Interviewer: Which two sequences does the discussion rest on?

Designer: The target is a DUF4288 domain-containing protein from Mesorhizobium, and the sequence may be one domain of it: MARFNILWRIVVEAVDVEEAQATADEVARLAGIEGMQPVARYEEPPQWMTDVVMSEEAEETACLFGKCLARAGRLGNEWLAAALSDLAEGGECYATFNASERNRPKVAGLKWALVEVWAASHDM
The binder is a nanobody, and its starting sequence is: EVQLVESGGGLVQAGGSLRLFCAASGFTSPDTWDAWLRQAPGKRREWVALILFMGTTVYADSVKDRFTISRDNAKNTVSLQMNSLKPEDTAIYFCARRIGFTDYLWGQGTQVTVSS

Backbone model:
């Protein structure tokens, strides 16, 4: 068992902070993400961002990442996934979702999302 | 265009403190975050601390409660406050910025040496 970090980050499009927060809350509820920060304006206009980092124990990165991808799939169908080894010896895995006409989000207003997993300790 | 320049390294006695700085111009996308990593002689480079776009910080277990990463967005600087330094913290420290899905920018590194 090892400890891993999980980053979730989303960007939503909304006319004001209240709509942005409601959209972000719906994204979090659908993907089962807890603890996201209140949304903040990301770009002018009308994009808003939030994120969270959490930890979980798992036997290996790939197993935890697979669970995260299942939750990510609730937000949309096409995620681009990759593995890197720039941060940790055991590597990191991440996936991104980019909303488009061919890749429609399941929560209206979701523009972009990221999930990333990497080991909390270098001796794993 | 985007440049990372580290400073603040040096020699310090065990138990001492140092503050590292990274001048980091051009903050551009939602997948951007800044990090400090280190490489000790004969070892692989390892992450030390991350600071996310929204300000959330994450630390490697080996430095937790001793090191603090922070960012000044107005000055485009990222710093690492290192307290209670140990000889095991001796390394070249690098700042890095993730600027896309697979792209990292790296600074030149700054040497930190902790004597016993």
């Amino acid at each position: 068992m090892a400890r891993f970090n999980i980053l979730w980050r989303i960007v939503v499009e909304a006319v004001d902070v209240e709509e942005a927060q409601a959209t972000a809350d719906e994204v979090a509820r659908l993907a089962g993400i807890e603890g996201m920060q209140p949304v903040a304006r990301y770009e002018e206009p009308p994009q808003w961002m939030t994120d969270v980092v959490m930890s979980e124990e798992a036997e290996e990165t790939a197993c935890l990442f697979g669970k995260c991808l299942a939750r990510a799939g609730r937000l949309g169908n096409e995620w681009l996934a990759a593995a890197l080894s720039d941060l940790a010896e055991g590597g990191e895995c991440y996936a991104t979702f980019n909303a488009s006409e061919r890749n429609r989000p399941k929560v209206a207003g979701l523009k972009w999302a990221l999930v990333e997993v990497w080991a909390a300790s270098h001796d794993m | 265009e985007v440049q990372l320049v580290e400073s603040g390294g040096g020699l310090v006695q065990a138990g001492g403190s140092l503050r590292l700085f990274c001048a980091a111009s051009g903050f551009t996308s939602p997948d951007t975050w800044d990090a400090w990593l280190r490489q000790a002689p004969g070892k692989r480079r390892e992450w030390v601390a991350l600071i996310l776009f929204m300000g959330t910080t994450v630390y490697a277990d080996s430095v937790k409660d001793r090191f603090t990463i922070s960012r000044d967005n107005a000055k485009n600087t990222v710093s690492l406050q290192m307290n209670s330094l140990k000889p095991e913290d001796t390394a070249i420290y690098f700042c890095a910025r993730r600027i896309g899905f697979t792209d990292y920018l790296w600074g030149q590194g700054t040497q930190v040496t902790v004597s016993s």
Numbering runs sequentially along each chain as shown, so it may differ from antibody schemes.

Interviewer: What does the site on the target look like?

Designer: It is mostly strand surface with loops at its edges. Greasy and aromatic residues such as target Leu7, Val53, Leu87, Trp112 and Trp118 sit among charged ones such as Arg9, Asp51, Asp86 and Glu116. All structures and outcomes here are expected from a structure prediction model, not measured, and may not reflect real binding.

Interviewer: The first step makes four edits to the binder: Thr28Trp, Thr32Asn, Trp33Phe and Leu52Trp. What do the old residues do?

Designer: In the parent, here the starting design, Trp33 in CDR1 packs against target Leu87, and Leu52 in CDR2 against target Leu7. Thr32 only brushes target Arg9, and Thr28 has no steady contact. The edited design ranks about level with the parent, so the edits are set aside. Phe33 stays on Leu87, while Trp52 reaches Leu7, Arg9 and Trp118. The wider aromatic surface seems to bring no net predicted gain.

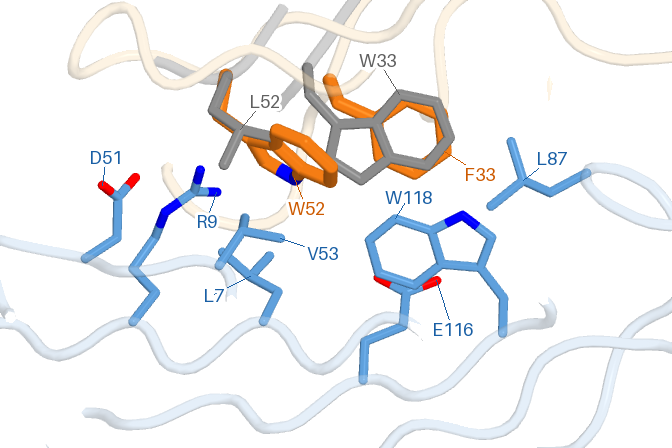
Close-up of binder edits Leu52Trp and Trp33Phe, old side chains gray and new ones orange, near target residues Leu7, Arg9, Leu87 and Trp118 in blue. Dashes in these pictures mark polar contacts in a single prediction; the text goes by what most predictions agree on, which may be fewer bonds.

Interviewer: The next step combines Thr32Asp, Leu52Phe, Phe53Leu and Phe101Tyr. What is being replaced?

Designer: Phe53, in CDR2, lies on target Tyr42 and Met49. Phe101, in CDR3, packs on target Tyr94 and Thr96, and its backbone hydrogen-bonds to Tyr94. Leu52 still covers Leu7, and Thr32 lies near Arg9. This version is expected to be a far weaker binder, and the parent stays. The model settles on no reliable arrangement, so there are no new contacts to interpret, and the blame can't be divided among the edits.

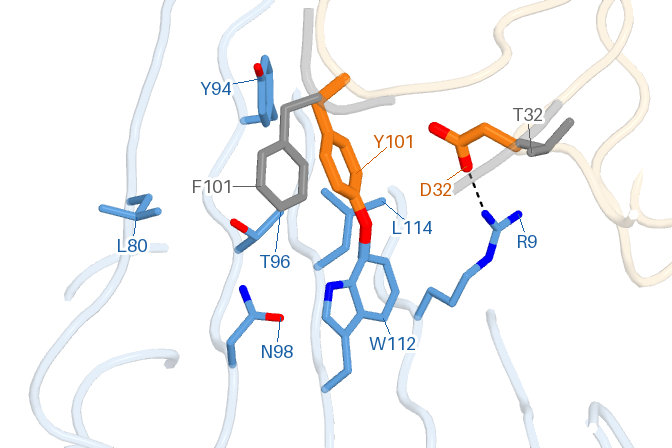
Close-up of binder edits Phe101Tyr and Thr32Asp near target residues Arg9, Tyr94, Thr96 and Trp112.

Interviewer: Now Met54Ser, Thr56Leu, Gly100Phe and Thr102Ile. Where do these sit?

Designer: The first two are in CDR2, the others in CDR3. Met54 packs across target Ala40, Met49, Thr50 and Asp51, and Thr56 hydrogen-bonds to target Gln37. Thr102 touches target Leu84, and Gly100 has no steady contact.

Computed binding goes up, and all four edits carry forward into a new parent. Ser54 now hydrogen-bonds to Asp51 through both backbone and side chain, and Leu56 packs on Gln37 and Val52. Ile102 moves to Tyr94, Phe100 touches nothing steadily, and the unchanged Leu52 gains Asp51, Val52 and Val53. Phe101 gives up its contacts with Tyr94. A small polar serine plausibly suits the acidic Asp51, though the step doesn't isolate it.

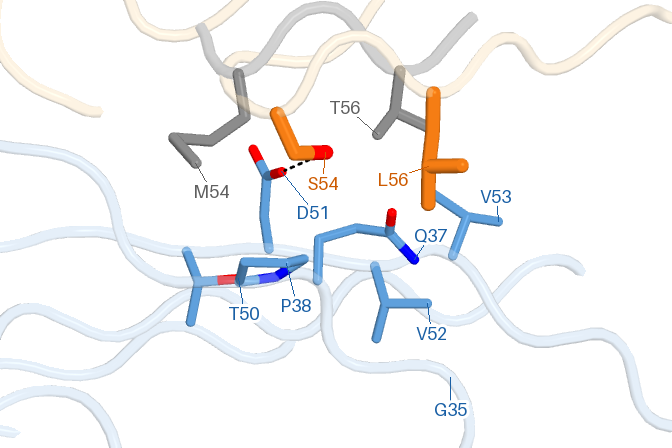
Close-up of binder edits Met54Ser and Thr56Leu near target residues Gln37, Asp51, Val52 and Val53.

Interviewer: Leu56Arg and Phe101Leu come next. What do they disturb?

Designer: In this parent, Leu56 covers target Gln37 and Val52, while Phe101 packs on target Tyr42, Met49 and Trp112. The pair is computed to be strongly unfavorable, so neither edit is kept. No dependable placement emerges for the new side chains. Arg56 puts a charge where a greasy side chain had rested on Val52, which may contribute, but Phe101Leu changes at the same time.

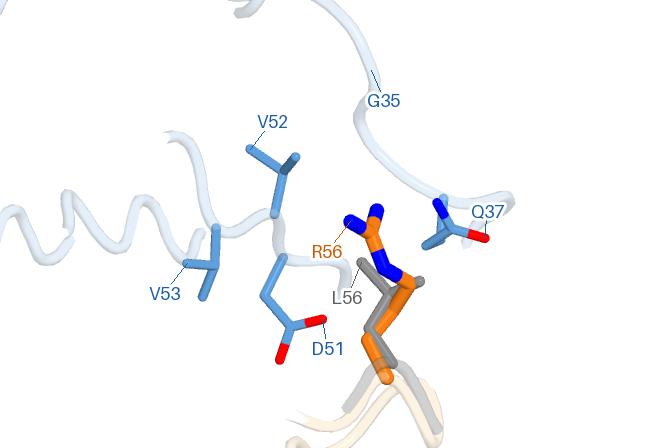
Close-up of binder edit Leu56Arg near target residues Gln37, Asp51, Val52 and Val53.

Interviewer: What about Pro30Ala, Leu50Ile, Phe53Trp and Phe101Ile together?

Designer: Pro30, in CDR1, rests on target Tyr42, and Leu50 packs on target Trp118. Phe53 covers Ala40 and Met49 and makes a backbone hydrogen bond to Asp51. Phe101 keeps the contacts just described.

This design scores below the parent, which remains in place. Ala30 hardly reaches Tyr42, and Ile101 keeps only Trp112. Trp53 still covers Ala40 and Met49 but loses the backbone bond to Asp51. Ile50 stays on Trp118. Smaller side chains at 30 and 101 probably cover less of the target, though the step can't say which edit costs most.

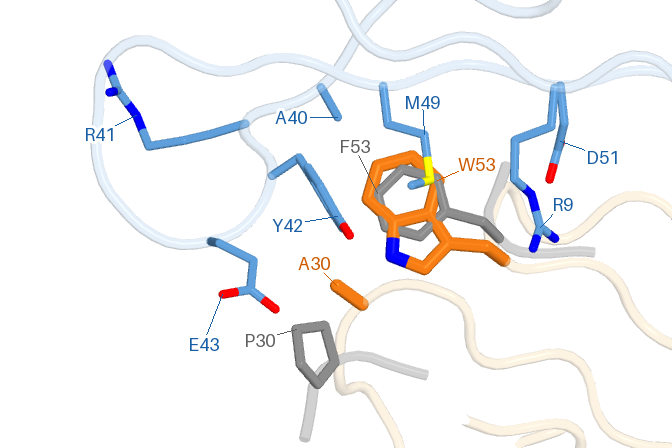
Close-up of binder edits Phe53Trp and Pro30Ala near target residues Ala40, Tyr42, Met49 and Asp51.

Interviewer: Then Pro30Glu with Leu52Arg. What is at stake there?

Designer: Pro30 sits on target Tyr42. Leu52 lies among target Leu7, Asp51, Val52 and Val53. With both edits the design ranks far worse, and the parent is unchanged. The prediction gives no trustworthy pose. A likely problem is the charge that Arg52 brings beside Leu7 and the two valines, even with Asp51 nearby.

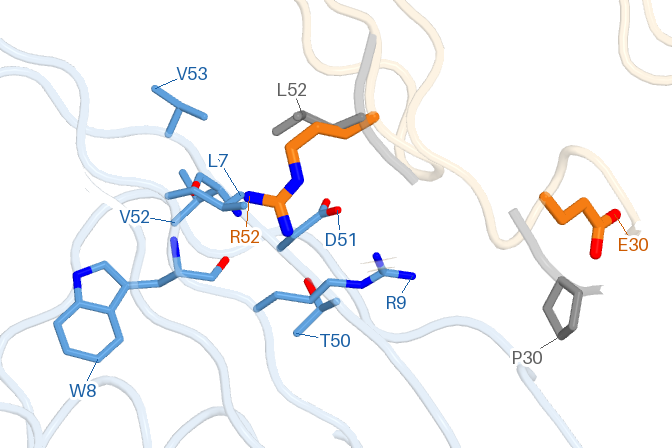
Close-up of binder edits Leu52Arg and Pro30Glu, laid onto the earlier design's pose, near target residues Leu7, Asp51, Val52 and Val53.

Interviewer: The following step tries Leu52Phe, Ser54Pro, Arg98Phe and Tyr104Lys. What did those four residues contribute?

Designer: Leu52 and Ser54 hold the CDR2 contacts already described, including the serine's hydrogen bonds to Asp51. In CDR3, Arg98 forms a salt bridge with target Glu116, and Tyr104 packs on target Asp86 and Leu87. Computed binding goes down sharply, and the edits are dropped. Again the interface can't be read with confidence. Phe98 has no charge with which to pair with Glu116, a plausible part of the loss, but three other edits accompany it.

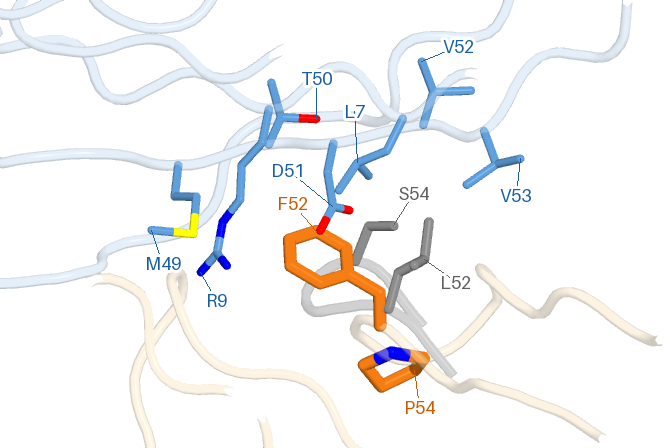
Close-up of binder edits Leu52Phe and Ser54Pro, laid onto the earlier design's pose, near target residues Leu7, Met49, Asp51 and Val53.

Interviewer: Phe53Leu and Ser54Arg are neighbors in CDR2. What do they replace?

Designer: They replace the phenylalanine on target Ala40 and Met49 and the serine bonded to Asp51. The double edit is expected to be a much weaker binder, so the parent stands. No firm contacts can be assigned. Arginine could attract Asp51, so charge alone doesn't explain the result; its bulk in serine's place may be the difficulty.

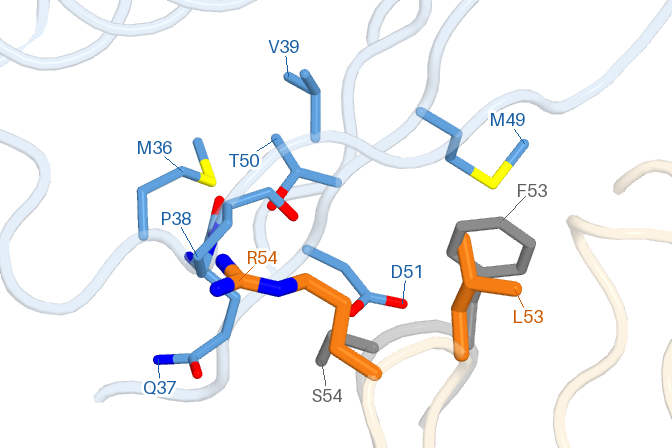
Close-up of binder edits Phe53Leu and Ser54Arg, laid onto the earlier design's pose, near target residues Gln37, Met49, Thr50 and Asp51.

Interviewer: Leu52Tyr and Arg98Lys look milder. What do they alter?

Designer: Leu52 packs on Leu7, Asp51, Val52 and Val53, and Arg98 pairs with Glu116. Mild or not, the design scores far below the parent and is not adopted. The model offers no settled pose. Lys98 keeps the positive charge, so loss of charge isn't the answer. Tyr52 is larger and more polar than leucine, which may fit this greasy patch poorly.

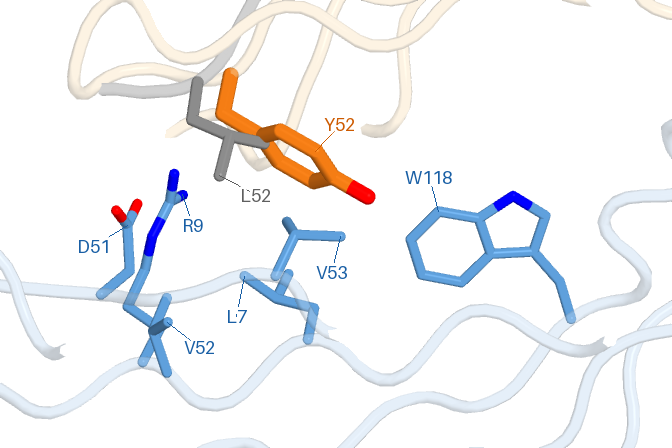
Close-up of binder edit Leu52Tyr near target residues Leu7, Asp51, Val52 and Val53.

Interviewer: How about Leu50Tyr with Val58Ile?

Designer: Leu50 packs on target Trp118, and Val58, also in CDR2, on target Val53. The pair ranks far worse than the parent, which is retained. There is no reliable new interface to describe. Both edits add size, so crowding is a reasonable guess, with tyrosine the larger change.

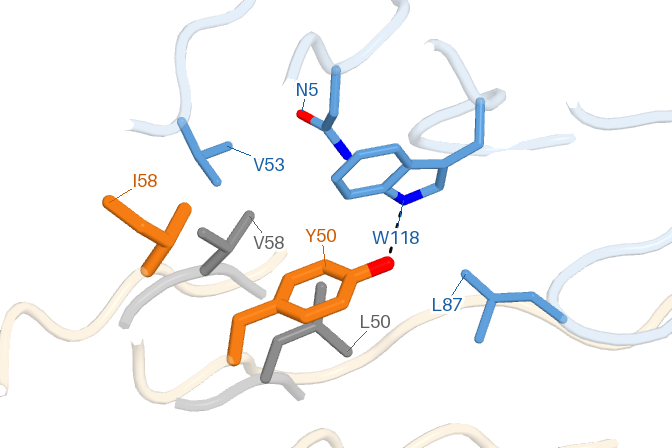
Close-up of binder edits Leu50Tyr and Val58Ile near target residues Asn5, Val53, Leu87 and Trp118.

Interviewer: And Phe53His with Tyr104Phe?

Designer: Phe53 covers Ala40 and Met49, with its backbone bonded to Asp51; Tyr104 packs on Asp86 and Leu87. Together the edits are computed to be highly unfavorable, and they go no further. Phe104 keeps its old contacts, but His53 holds only Met49. Nearby, Leu52 loses Asp51 and Val52, and Ser54 loses its backbone bond to Asp51. Histidine is more polar than phenylalanine and probably suits Met49 and Ala40 less well.

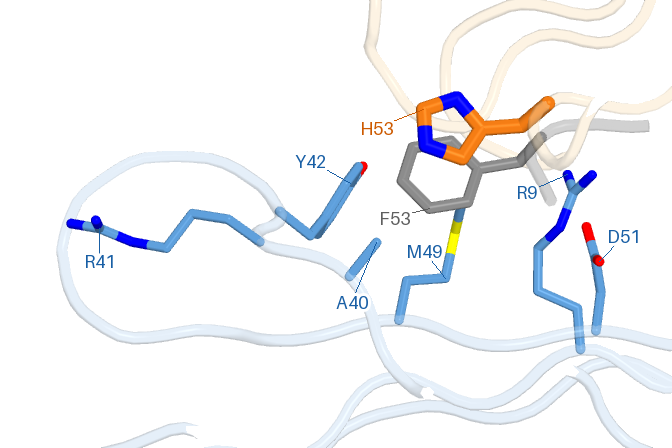
Close-up of binder edit Phe53His near target residues Ala40, Tyr42, Met49 and Asp51.

Interviewer: Next come Trp33Gln and Ile99Leu. What do they start from?

Designer: Trp33 packs on target Leu87, while Ile99, in CDR3, has no steady contact. The edited design ranks better, and both edits join the parent. Gln33 turns to target Arg9, packing on it and forming a hydrogen bond. Leu50 gains Leu87, while Tyr104 loses Asp86. Leu99 still touches nothing steadily. A polar side chain near Arg9 is a sensible explanation, though Ile99Leu can't be excluded.

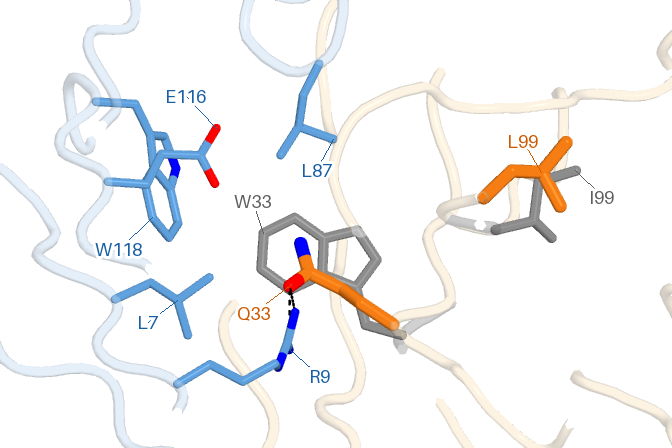
Close-up of binder edits Trp33Gln and Ile99Leu near target residues Arg9, Leu87, Glu116 and Trp118.

Interviewer: Phe53Leu returns, this time with Ile102Leu. What does the new parent have there?

Designer: Phe53 packs on Ala40, Tyr42 and Met49 and keeps its backbone bond to Asp51. Ile102 packs on Tyr94. The change is expected to give a weaker binder, and the parent holds. Leu53 keeps Met49 and the backbone bond and touches Arg9, but loses Ala40 and Tyr42. Leu102 has no steady contact. The smaller, non-aromatic side chain at 53 may cover the target less well, while the lost Tyr94 contact may also matter.

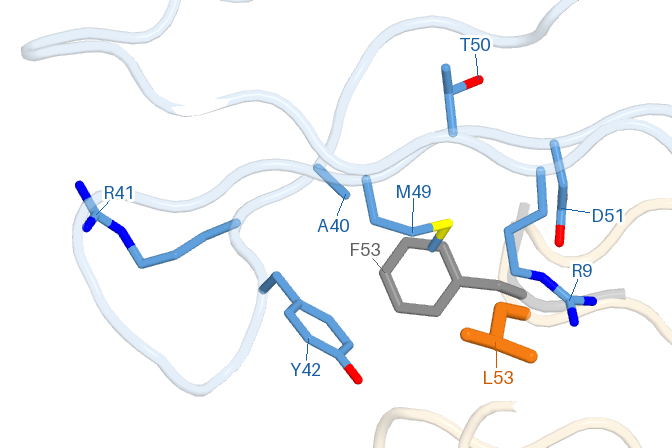
Close-up of binder edit Phe53Leu near target residues Arg9, Ala40, Tyr42, Met49 and Asp51.

Interviewer: Leu50Ile also returns, now beside Asp103Glu. What are those residues doing?

Designer: Leu50 packs on Leu87 and Trp118; Asp103, in CDR3, has no steady contact. This version scores above the parent, and both edits are kept. Ile50 makes the same contacts as leucine, Glu103 still makes none, and Val58 even loses Val53. The contacts don't explain the gain.

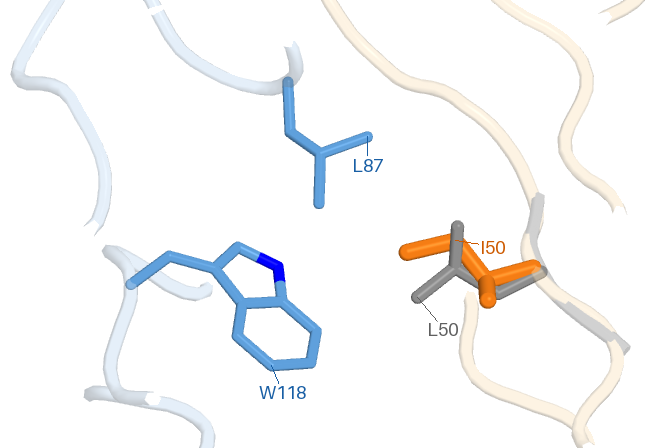
Close-up of binder edit Leu50Ile near target residues Leu87 and Trp118.

Interviewer: What happens with Phe53Met and Phe101Tyr?

Designer: Phe53 lies on Ala40 and Met49, with its backbone bonded to Asp51, and Phe101 on Tyr42, Met49 and Trp112. Computed binding drops a long way, and the parent is kept. Met53 reaches Arg9 and Met49 and retains the backbone bond, but Tyr101 keeps only Trp112. Pro30 and Thr32 also lose Tyr42. Tyrosine is still aromatic, so its added polarity may be what suits this spot less.

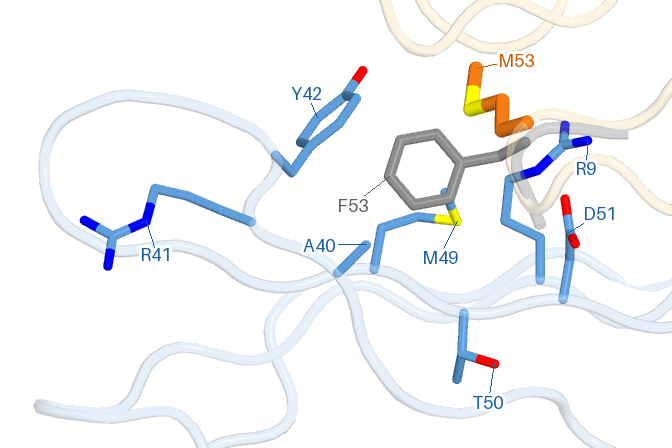
Close-up of binder edit Phe53Met near target residues Arg9, Ala40, Met49 and Asp51.

Interviewer: And Phe101Met with Tyr104Asp?

Designer: Phe101 has the same contacts as before, and Tyr104 packs on Asp86 and Leu87. The result ranks worse, and neither edit is accepted. Met101 barely meets Trp112, and Asp104 has no steady contact. Trp47 also loses its contacts with Leu87, while Thr32 gains Arg9. A negative charge near Asp86 is likely unwelcome.

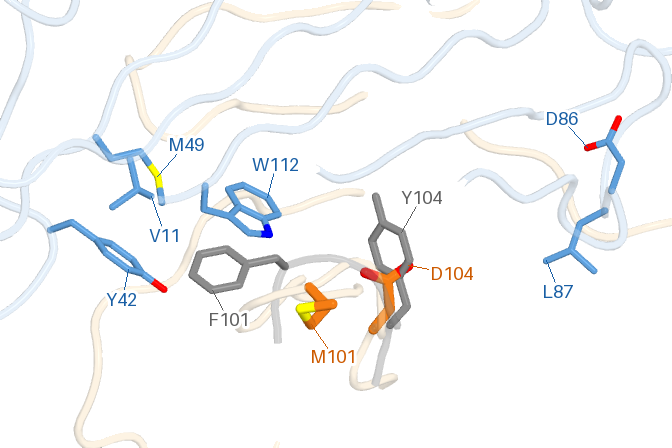
Close-up of binder edits Phe101Met and Tyr104Asp near target residues Tyr42, Met49, Asp86, Leu87 and Trp112.

Interviewer: That completes the steps. Which design stands at the end?

Designer: The overall best is the parent formed with Leu50Ile and Asp103Glu, which also carries Trp33Gln, Met54Ser, Thr56Leu, Ile99Leu, Gly100Phe and Thr102Ile. It is computed to be far more favorable than the start, and its sequence is: EVQLVESGGGLVQAGGSLRLFCAASGFTSPDTQDAWLRQAPGKRREWVAIILFSGLTVYADSVKDRFTISRDNAKNTVSLQMNSLKPEDTAIYFCARRLFFIEYLWGQGTQVTVSS

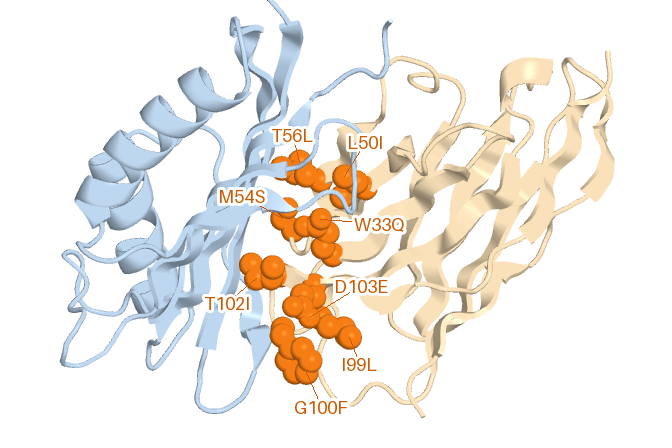
The whole final complex, with the target pale blue, the binder pale orange and the side chains that differ from the start shown as orange spheres.

Interviewer: So what does this target want from a binder?

Designer: The predictions favor a greasy CDR2 with one small polar position. Leucine at 52 suits Leu7, Val52 and Val53; phenylalanine, tyrosine and arginine there all appear in much weaker predicted designs, though always with other edits. Tryptophan was neutral, but only in the starting context. Leucine at 56 suits Gln37 and Val52, and arginine there is best avoided. Isoleucine at 50 works in the final setting, whereas tyrosine looks risky. Serine at 54 fits beside Asp51 better than proline or arginine appears to.

Phenylalanine is favored at 53 and 101, where every replacement tried accompanies a predicted loss. Other edits came along each time, so the size of each effect is uncertain. In CDR1, keep proline at 30 for Tyr42 and glutamine at 33 for Arg9. In CDR3, keep arginine at 98 opposite Glu116, isoleucine at 102 on Tyr94, and tyrosine at 104 by Asp86 and Leu87.

Above all, the predictions advise against putting charge into the greasy CDR2 contacts or bulk in place of Ser54. Matching a charge is not enough by itself: arginine near Asp51 and lysine near Asp86 both appear in designs that fare far worse.